The surface covered by this antibody Fv, on the bacterial leucine-responsive regulatory protein, is built from helices and loops. It offers a hydrophobic patch, an aspartate near a proline, and a helical stretch bearing both positive and negative charges.

Target: MIRGYRAHLDPGCLGFNFSALVFVTMREGDRQAVEAFENAMLDIPQVIQAQRLFGDPDYLLHVIARDLPAFQRLYDERLSALPGVQRLTSTLVMKSVVQDRPFLPL

Starting antibody: VH: QVQLVQSGAEVKKPGASVKVSCKAFGYDFLLLGAHWVRQAPGQGLEWVGWIRLLTGKTKYAQKFQGRVTMTRDTSISTAYMELSRLRSDDTAVYYCARQELEDFHNTMGVWGQGTMVTVSS VL: DIQMTQSPSSVSASVGDRVTIACRASQDISKYLNWYQQRPGKAPQLLIYAADNLESGVPSRFSGSGSGTDFTLTINSLQPEDFATYYCQQTKRSPFTFGGGTKLEIK

Predicted structure:
């Protein structure tokens, strides 16, 4: 199934030059804990992608910000306060080697 | 200077739909969210929902779930709210409001002028 | 959903008076509370964000305080242009609900 193509929005062109991957380990894995976390996380617009993972960690979040100070404030105010979180690990995106490549048959 | 300009007033019959537009000027449109808020005559403010303009993802207040659709067209810097199966108690001024850039508190700092939607037989 | 209760629903005061408006949340919202002013026939305008931060261009006679569930908007030395309706809004968790409003009437 092809999902179609549409214009890609480059956060850098909009002044969002900072990108981080945030790995989330949950304290509890039950349905109530998962629902509370996901609902709270969805209220954070700087999270532009979120994936539930098998194993550890439990989630991968793609987080954008204007710069490092803005990311630090977002981290301290919103990300660290997400319900049910045991651990957050942030890794900066150093370089995008492949970005938004279409999934086409060869 | 940042502005949000909304479409003009609408008069609708019960059961119809209305689509209100909100065009942004003097501003990077893809800031983090566009909110929609309504106000019935003589009443308070009621949050309808929001759309995250970068991703197009939406959240709606439960009372509007299934009747409201929020979209955007990034090429013309315009957000839309469509409300279907209109009832007389949907008569209100509908505002769009922008979440401030880098605001972690989901603050609605810039408001459109409002669009009056009247639903009457 | 988080319920926001504002009091009083209306208040009459004279120019120069100090006015206090209360807002209570049904659960802990930390400092995720904003205050808006709406003058008759106009769109709302942001006054205070994050409970106690004054928006740029807002006169210093306005102040906010509180955390958790109980919040206060204070207007020191009321001016004629302060005749308006004031709304609190929680932004901790969607739906981002408003208080019922407080109408301030100048005697």
């Amino acid at each position: 199934m092809i999902r179609g193509y549409r214009a890609h929005l480059d956060p850098g062109c909009l002044g969002f030059n900072f990108s981080a991957l945030v790995f989330v380990t949950m304290r509890e894995g039950d349905r109530q804990a998962v629902e509370a976390f996901e609902n709270a996380m969805l209220d954070i617009p700087q999270v532009i992608q979120a994936q539930r993972l098998f194993g550890d960690p439990d989630y991968l979040l793609h987080v954008i910000a204007r710069d490092l100070p803005a990311f630090q404030r977002l981290y301290d105010e919103r990300l660290s306060a997400l319900p049910g979180v045991q651990r957050l690990t942030s890794t900066l995106v150093m370089k995008s080697v492949v970005q938004d490549r279409p999934f086409l048959p060869l | 200077q940042v502005q949000l300009v909304q479409s003009g007033a609408e008069v609708k019959k019960p059961g119809a739909s209305v689509k209100v537009s909100c065009k942004a000027f003097g501003y990077d449109f893809l800031l983090l969210g566009a909110h929609w808020v309504r106000q019935a005559p003589g009443q308070g403010l009621e949050w309808v929902g929001w759309i995250r303009l970068l991703t197009g993802k939406t959240k709606y207040a439960q009372k509007f779930q299934g009747r409201v659709t929020m979209t955007r067209d990034t090429s013309i810097s315009t957000a839309y709210m469509e409300l279907s199966r209109l009832r007389s108690d949907d008569t209100a001024v509908y505002y769009c409001a922008r979440q401030e850039l880098e605001d972690f508190h989901n603050t609605m700092g810039v408001w459109g002028q409002g669009t009056m939607v009247t639903v009457s037989s | 959903d988080i319920q926001m209760t504002q009091s009083p629903s209306s208040v009459s005061a004279s120019v120069g008076d100090r006015v206090t408006i209360a807002c209570r949340a049904s659960q802990d919202i930390s400092k995720y509370l904003n205050w808006y002013q709406q003058r008759p026939g106009k769109a709302p305008q942001l006054l205070i964000y994050a409970a106690d931060n004054l928006e740029s261009g807002v006169p210093s006679r306005f102040s906010g305080s509180g955390s958790g569930t109980d919040f206060t908007l204070t207007i020191n030395s009321l001016q004629p242009e302060d005749f308006a309706t004031y709304y609190c809004q929680q932004t901790k968790r969607s739906p981002f609900t408003f208080g019922g409003g407080t109408k301030l009437e100048i005697k």

Every structure and every effect on binding described here comes from computation rather than experiment. The prefixes H: and L: mark the antibody's heavy and light chains, each numbered sequentially, and target residues have no prefix.

The first design combines H:L32I + H:L54V + H:E102Q + L:F96M. Originally H:L32 rests against P45 and Q46, H:L54 against L9 and L:F96 against D43, while H:E102 forms a salt bridge with R66. The variant is predicted to bind far worse than the start and has no reliable pose. Even conservative mutations can evidently be disruptive together.

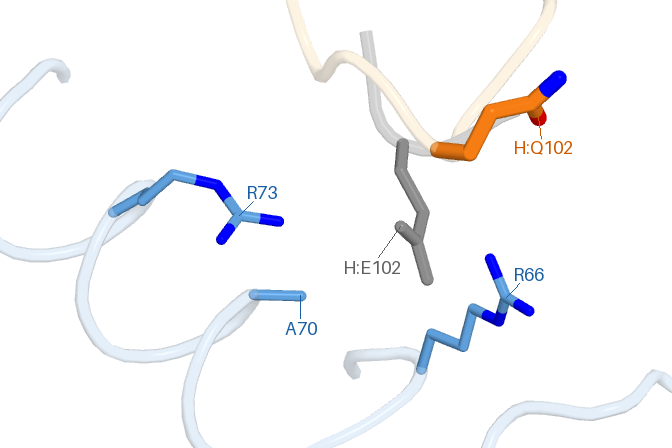
H:E102Q, with the old side chain gray, the new one orange, and target residues R66, A70 and R73 blue. In every panel, a dashed line is a polar contact in that particular model; the text counts only contacts that most of the models share.

H:L53I + H:Q99N alters a leucine with no steady contact and a glutamine that grazes P45. The modelled interaction gets weaker than at the start. The pose is uncertain, and such sparse contacts do not explain the loss.

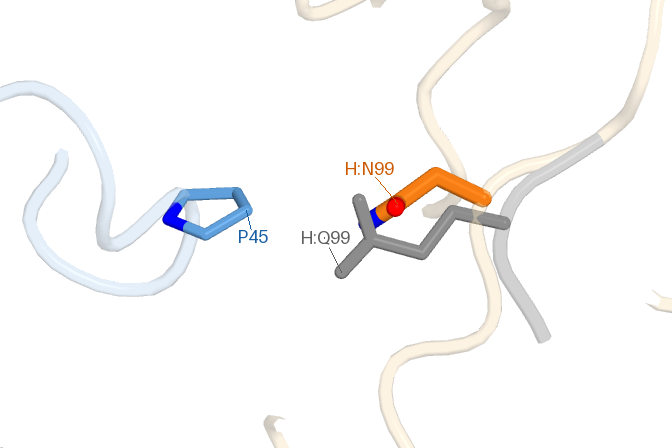
H:Q99N near P45, overlaid on the earlier pose.

Next comes H:L30N + H:F104Y + L:S30R + L:K92L. H:L30 touches L9 and L14, and H:F104 lies against R73, L74 and R78. L:S30 has no stable partner, and L:K92 brushes D43 and R78. This design outperforms the start in silico and becomes the best design so far. H:N30 gives up the leucine's contacts, but H:Y104 hydrogen-bonds to the backbone of A70, L:R30 to that of E77, and the backbone of L:L92 to R78. Together, these bonds plausibly outweigh the lost packing.

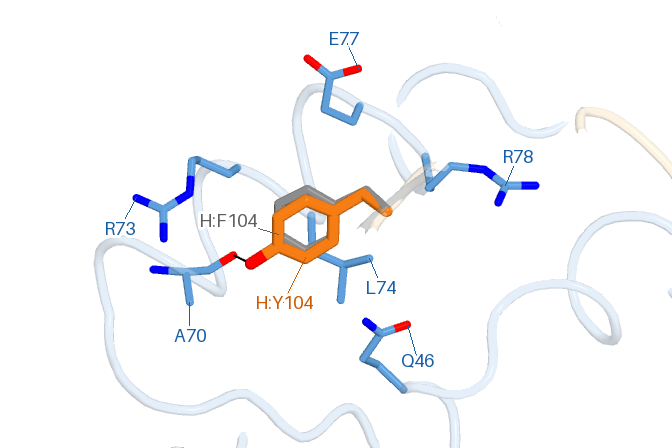
H:F104Y among A70, R73, L74 and R78.

Built on that design, H:K59N + H:E102W replaces a lysine that bonds to the N39 backbone and pairs with D43, and a glutamate that pairs with R66 and R73. The change is predicted to be very damaging. No dependable pose emerges, perhaps because charge complementarity is lost at both sites.

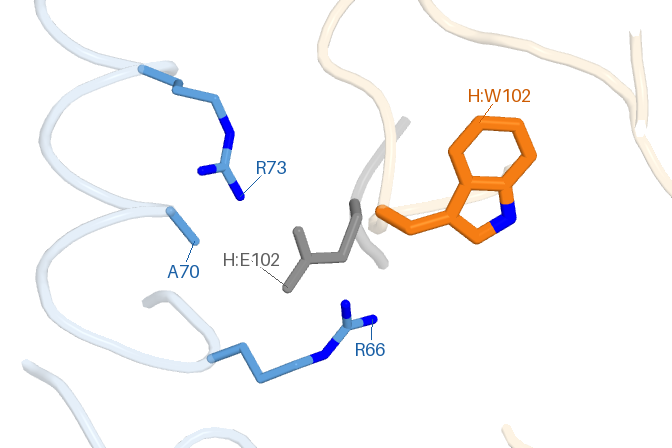
H:E102W beside R66, A70 and R73.

In H:F29Y + H:R52G + L:L92T + L:R93H, the old H:R52 meets P45 and the L42 backbone, L:L92 bonds to R78, L:R93 grazes D43, and H:F29 has no lasting contact. Predicted binding is much worse, with no settled pose. Glycine may leave a gap beside P45.

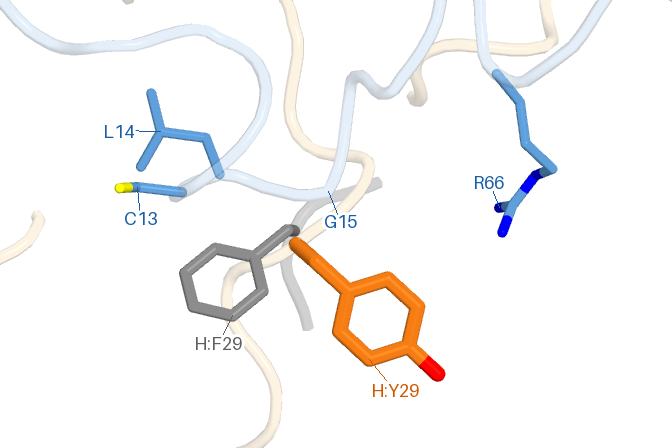
H:F29Y near C13, L14, G15 and R66.

H:F29Y + H:L101F + H:E102Q + L:R30H repeats the first of those mutations and changes the residues facing F16, R66/R73 and E77. It underperforms the best design so far in silico. H:F101 reaches L14 as well as F16, but H:Q102 trades the salt bridges for a backbone hydrogen bond, L:H30 merely touches E77, and H:L32 leaves F16 and Q46. The losses seem to exceed the gains.

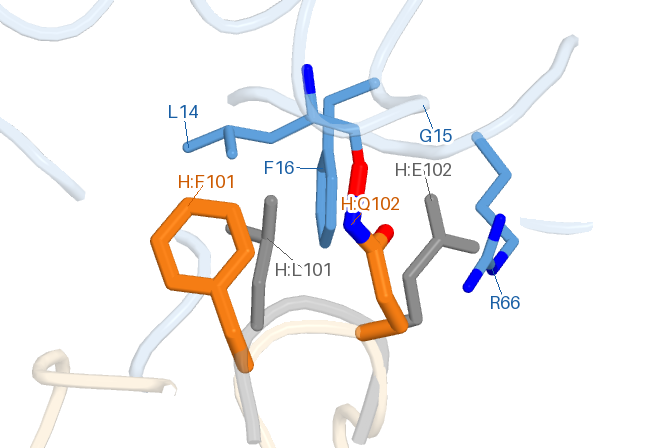
H:E102Q and H:L101F near L14, F16 and R66, with the old binder overlaid on the new pose.

With H:L54V + H:K59T + H:Q99F + L:R30A, the residues replaced touch, respectively, the L9/L14/F16 patch, N39 and D43, P45 (lightly), and E77. The set is predicted to be harmful. H:F99 presses on P45, but H:V54 shifts to I48, and H:T59 and L:A30 lose contact, probably being too short to reach.

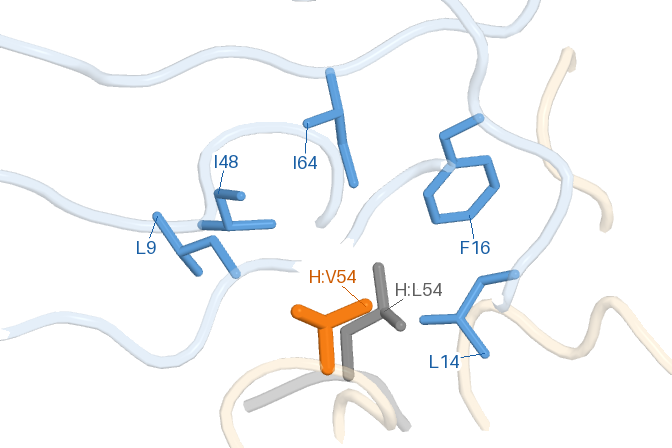
H:L54V with L9, L14, F16 and I48.

H:L31D + H:Y104F + H:N106F + L:L92K changes the noncontacting H:L31 and residues hydrogen-bonded to A70, D43 and R78. The modelled interaction gets far weaker. The antibody cannot be placed reliably, and the removal of hydrogen-bonding groups is only one possible cause.

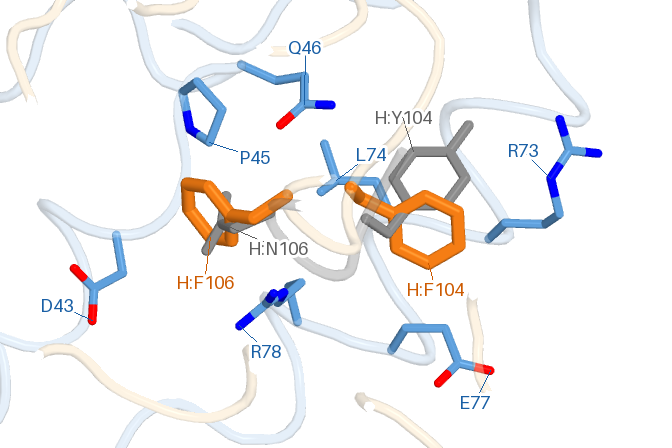
H:Y104F and H:N106F near D43, P45, R73 and R78.

Another design carries H:W50H + H:L101Y + H:Y104W + H:N106F. Beforehand, H:W50 covers D43 and P45, H:L101 touches F16, and H:Y104 and H:N106 bond to the backbones of A70 and D43. It is predicted to bind much worse and lacks a clear pose. Reshaping so much of the surface may spoil the fit.

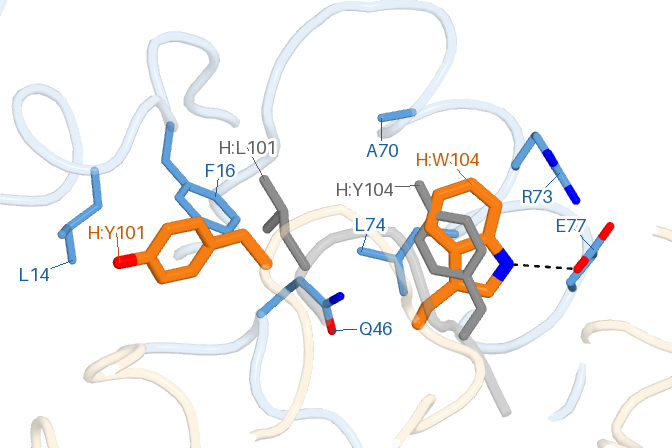
H:Y104W and H:L101Y with F16, A70, R73 and L74.

L:R30T + L:Y32W + L:R93N + L:S94H involves only the light chain. L:R30 and L:Y32 bond to the E77 backbone, while L:R93 grazes D43 and L:S94 hydrogen-bonds to it. The combination is predicted to be severely harmful and leaves the pose unresolved, possibly because it disturbs contacts with both acidic residues.

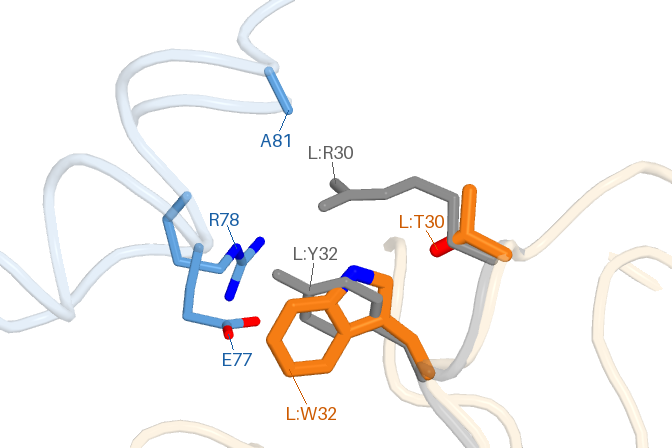
L:Y32W and L:R30T near E77, R78 and A81, overlaid on the earlier pose.

In H:N30L + H:L101D + H:N106Y + L:F96Y, the original H:N30 makes no steady contact, H:L101 meets F16, and the other two meet D43. This design underperforms badly in silico, with no trustworthy pose. A charge beside hydrophobic F16 is a likely liability.

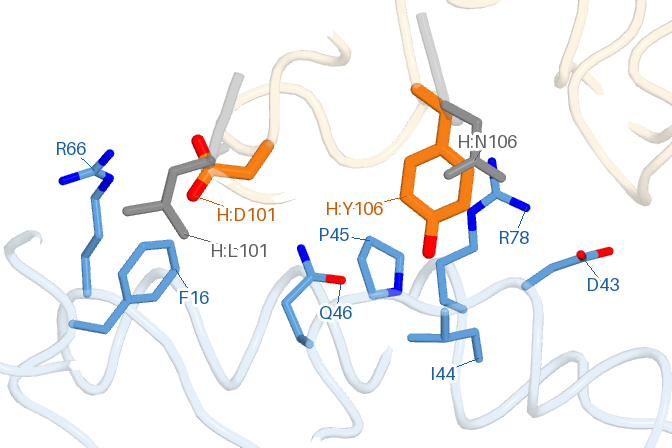
H:N106Y and H:L101D among F16, D43, P45 and R66.

H:L101K + H:D103E + H:H105L + L:Y32R changes that same F16 contact, a light touch on Q46, and residues hydrogen-bonded to E77. Modelled binding weakens sharply, and no firm pose is found. Lysine may suit F16 no better than aspartate, though the other mutations could matter as much.

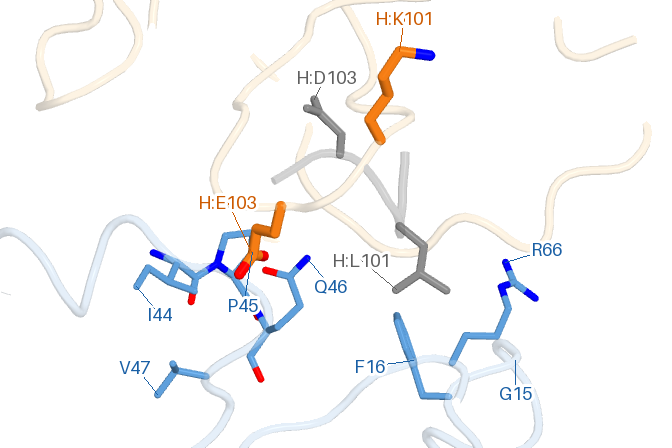
H:L101K and H:D103E near F16, Q46 and R66, overlaid on the earlier pose.

H:F29Y + H:L54W + H:K59P + L:R93Y takes in the noncontacting H:F29, the leucine on the hydrophobic patch, the lysine paired with D43, and the arginine grazing it. The result is predicted to bind worse. H:W54 moves to I48, L:Y93 meets A40, and H:P59 hardly reaches D43. The new packing apparently cannot repay the lost salt bridge and patch contacts.

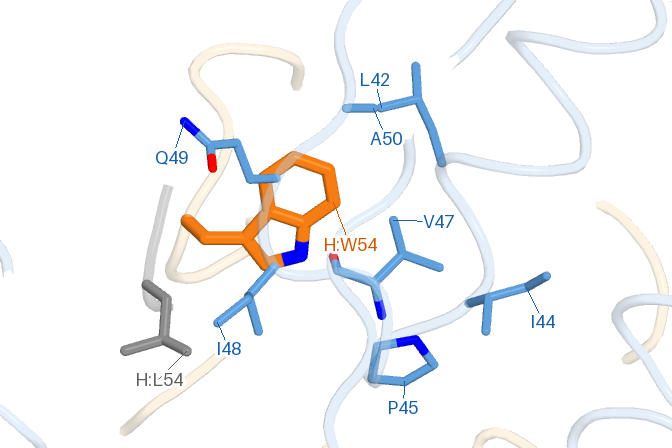
H:L54W near L42, P45 and I48, with the old binder overlaid on the new pose.

H:W50K + L:S94N replaces the ring over D43 and P45 and the serine bonded to D43. The pair is predicted to be highly damaging. No convincing pose remains, which suggests that the fit around D43 needs more than a nearby positive charge.

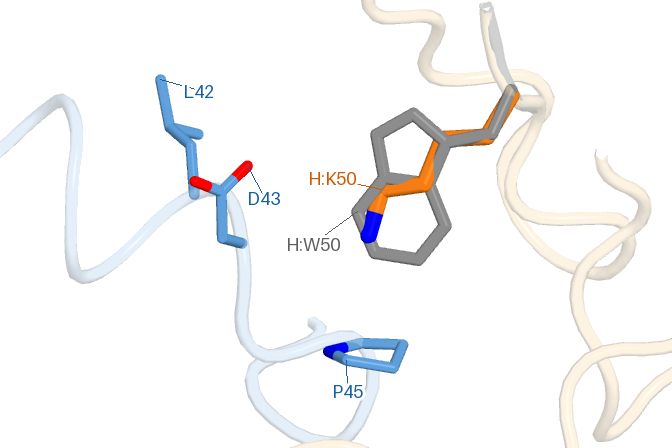
H:W50K near L42, D43 and P45, overlaid on the earlier pose.

H:L54F + H:Y104F + H:N106G + L:R30S alters the leucine on the patch and residues bonded to the backbones of A70, D43 and E77. The modelled interaction becomes much weaker and its geometry uncertain. Losing those backbone bonds together is a plausible cause.

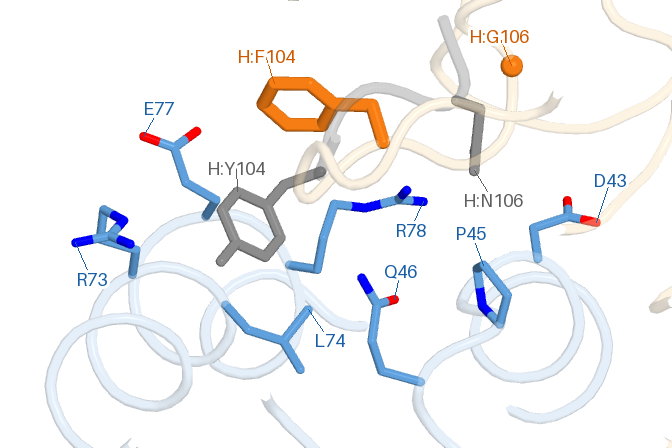
H:Y104F and H:N106G near D43, R73 and R78, overlaid on the earlier pose.

In H:L31S + H:R52H, the leucine has no steady partner, and the arginine touches P45 and bonds to the L42 backbone. The pair is predicted to be helpful, giving a new best design so far. H:S31 still makes no stable contact, while H:H52 both rests on P45 and bonds to its backbone. A compact polar ring may suit this spot. An unfavorable approach of H:R72 to the like-charged R6 also disappears, and neither mutation can be credited alone.

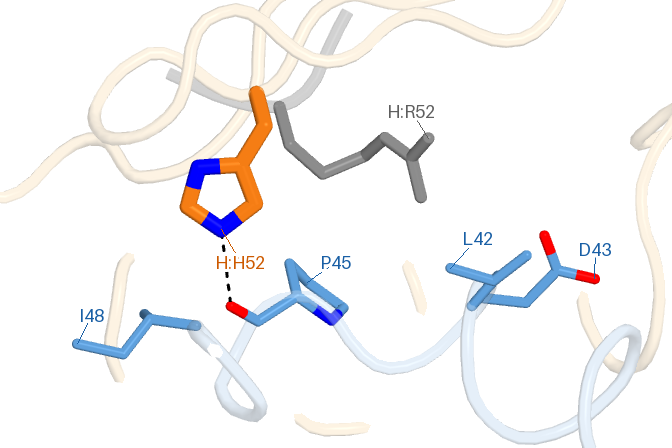
H:R52H with L42, D43, P45 and I48.

On this new base, H:K57N + H:L101I + H:N106W + L:Y32F changes a noncontacting lysine, a leucine meeting F16, Q46 and R66, an asparagine bonded to D43, and a tyrosine bonded to E77 and R78. The modelled interaction gets stronger, and the mutations are kept. H:W106 spreads across D43, I44, P45 and R78, and H:I101 fits against F16, P45 and Q46. L:F32 stays on R78, and H:N57 brushes L42. Elsewhere, H:D103 gains a salt bridge with R73 as H:E102 loses its own with R66. Broader packing probably compensates for the hydrogen bonds given up.

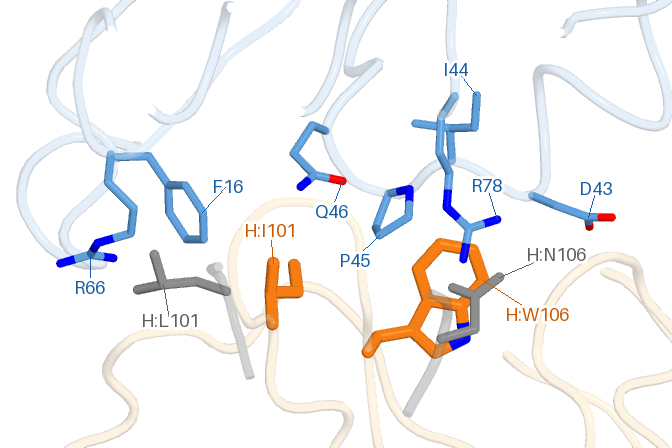
H:L101I and H:N106W among F16, D43, P45 and R78.

H:W106M + L:S94K then replaces that tryptophan and the serine bonded to D43. The design greatly underperforms the best design so far in silico and has no reliable pose. Methionine may not fill the ring's space, and lysine may crowd the serine's site.

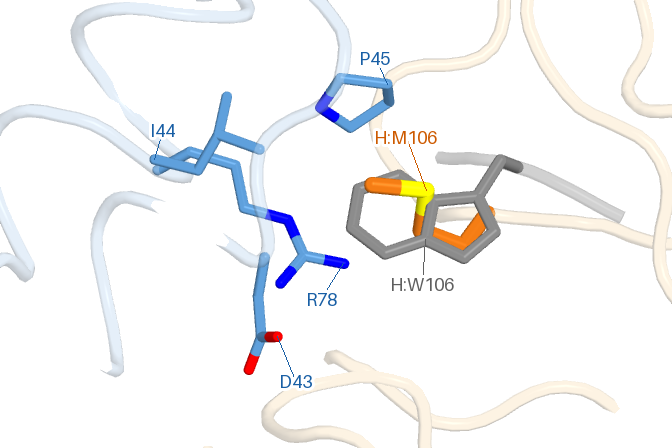
H:W106M beside D43, I44, P45 and R78.

The best design overall carries H:L30N + H:L31S + H:R52H + H:K57N + H:L101I + H:F104Y + H:N106W + L:S30R + L:Y32F + L:K92L. Its interface is confidently modelled, and it is predicted to bind far better than the start.

Final antibody: VH: QVQLVQSGAEVKKPGASVKVSCKAFGYDFNSLGAHWVRQAPGQGLEWVGWIHLLTGNTKYAQKFQGRVTMTRDTSISTAYMELSRLRSDDTAVYYCARQEIEDYHWTMGVWGQGTMVTVSS VL: DIQMTQSPSSVSASVGDRVTIACRASQDIRKFLNWYQQRPGKAPQLLIYAADNLESGVPSRFSGSGSGTDFTLTINSLQPEDFATYYCQQTLRSPFTFGGGTKLEIK

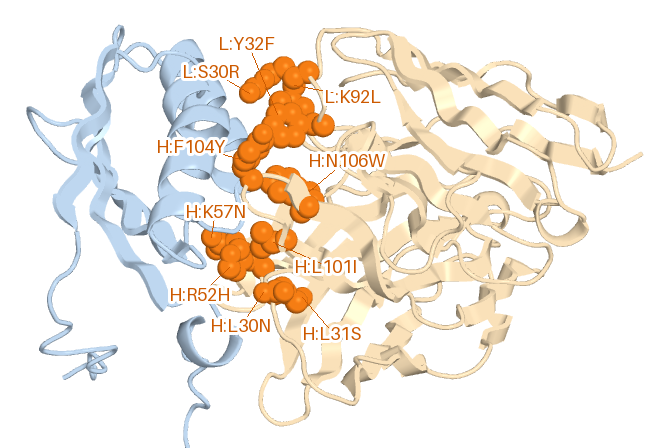
The final complex, with the target pale blue, the antibody pale orange, and side chains that differ from the start as orange spheres.

The predictions favor a binder that closely surrounds D43 and P45, with rings at H:W50, H:H52, H:W106 and L:F96, a positive charge at H:K59, and a small hydrogen-bonding side chain at L:S94. For the L9/L14/F16 patch, they favor aliphatic residues at H:L32, H:L54 and H:I101. The helix from R73 to R78 is best matched by aromatics at H:Y104 and L:F32 and complementary charges at H:D103 and L:R30.

They argue against charge at H:101, replacing H:W50 or H:K59, and enlarging L:S94. Bulk alone is no guide at H:106, since phenylalanine, tyrosine and methionine appear there only in designs predicted to bind far worse. Because every design changes several residues, each of these preferences remains an inference from combinations.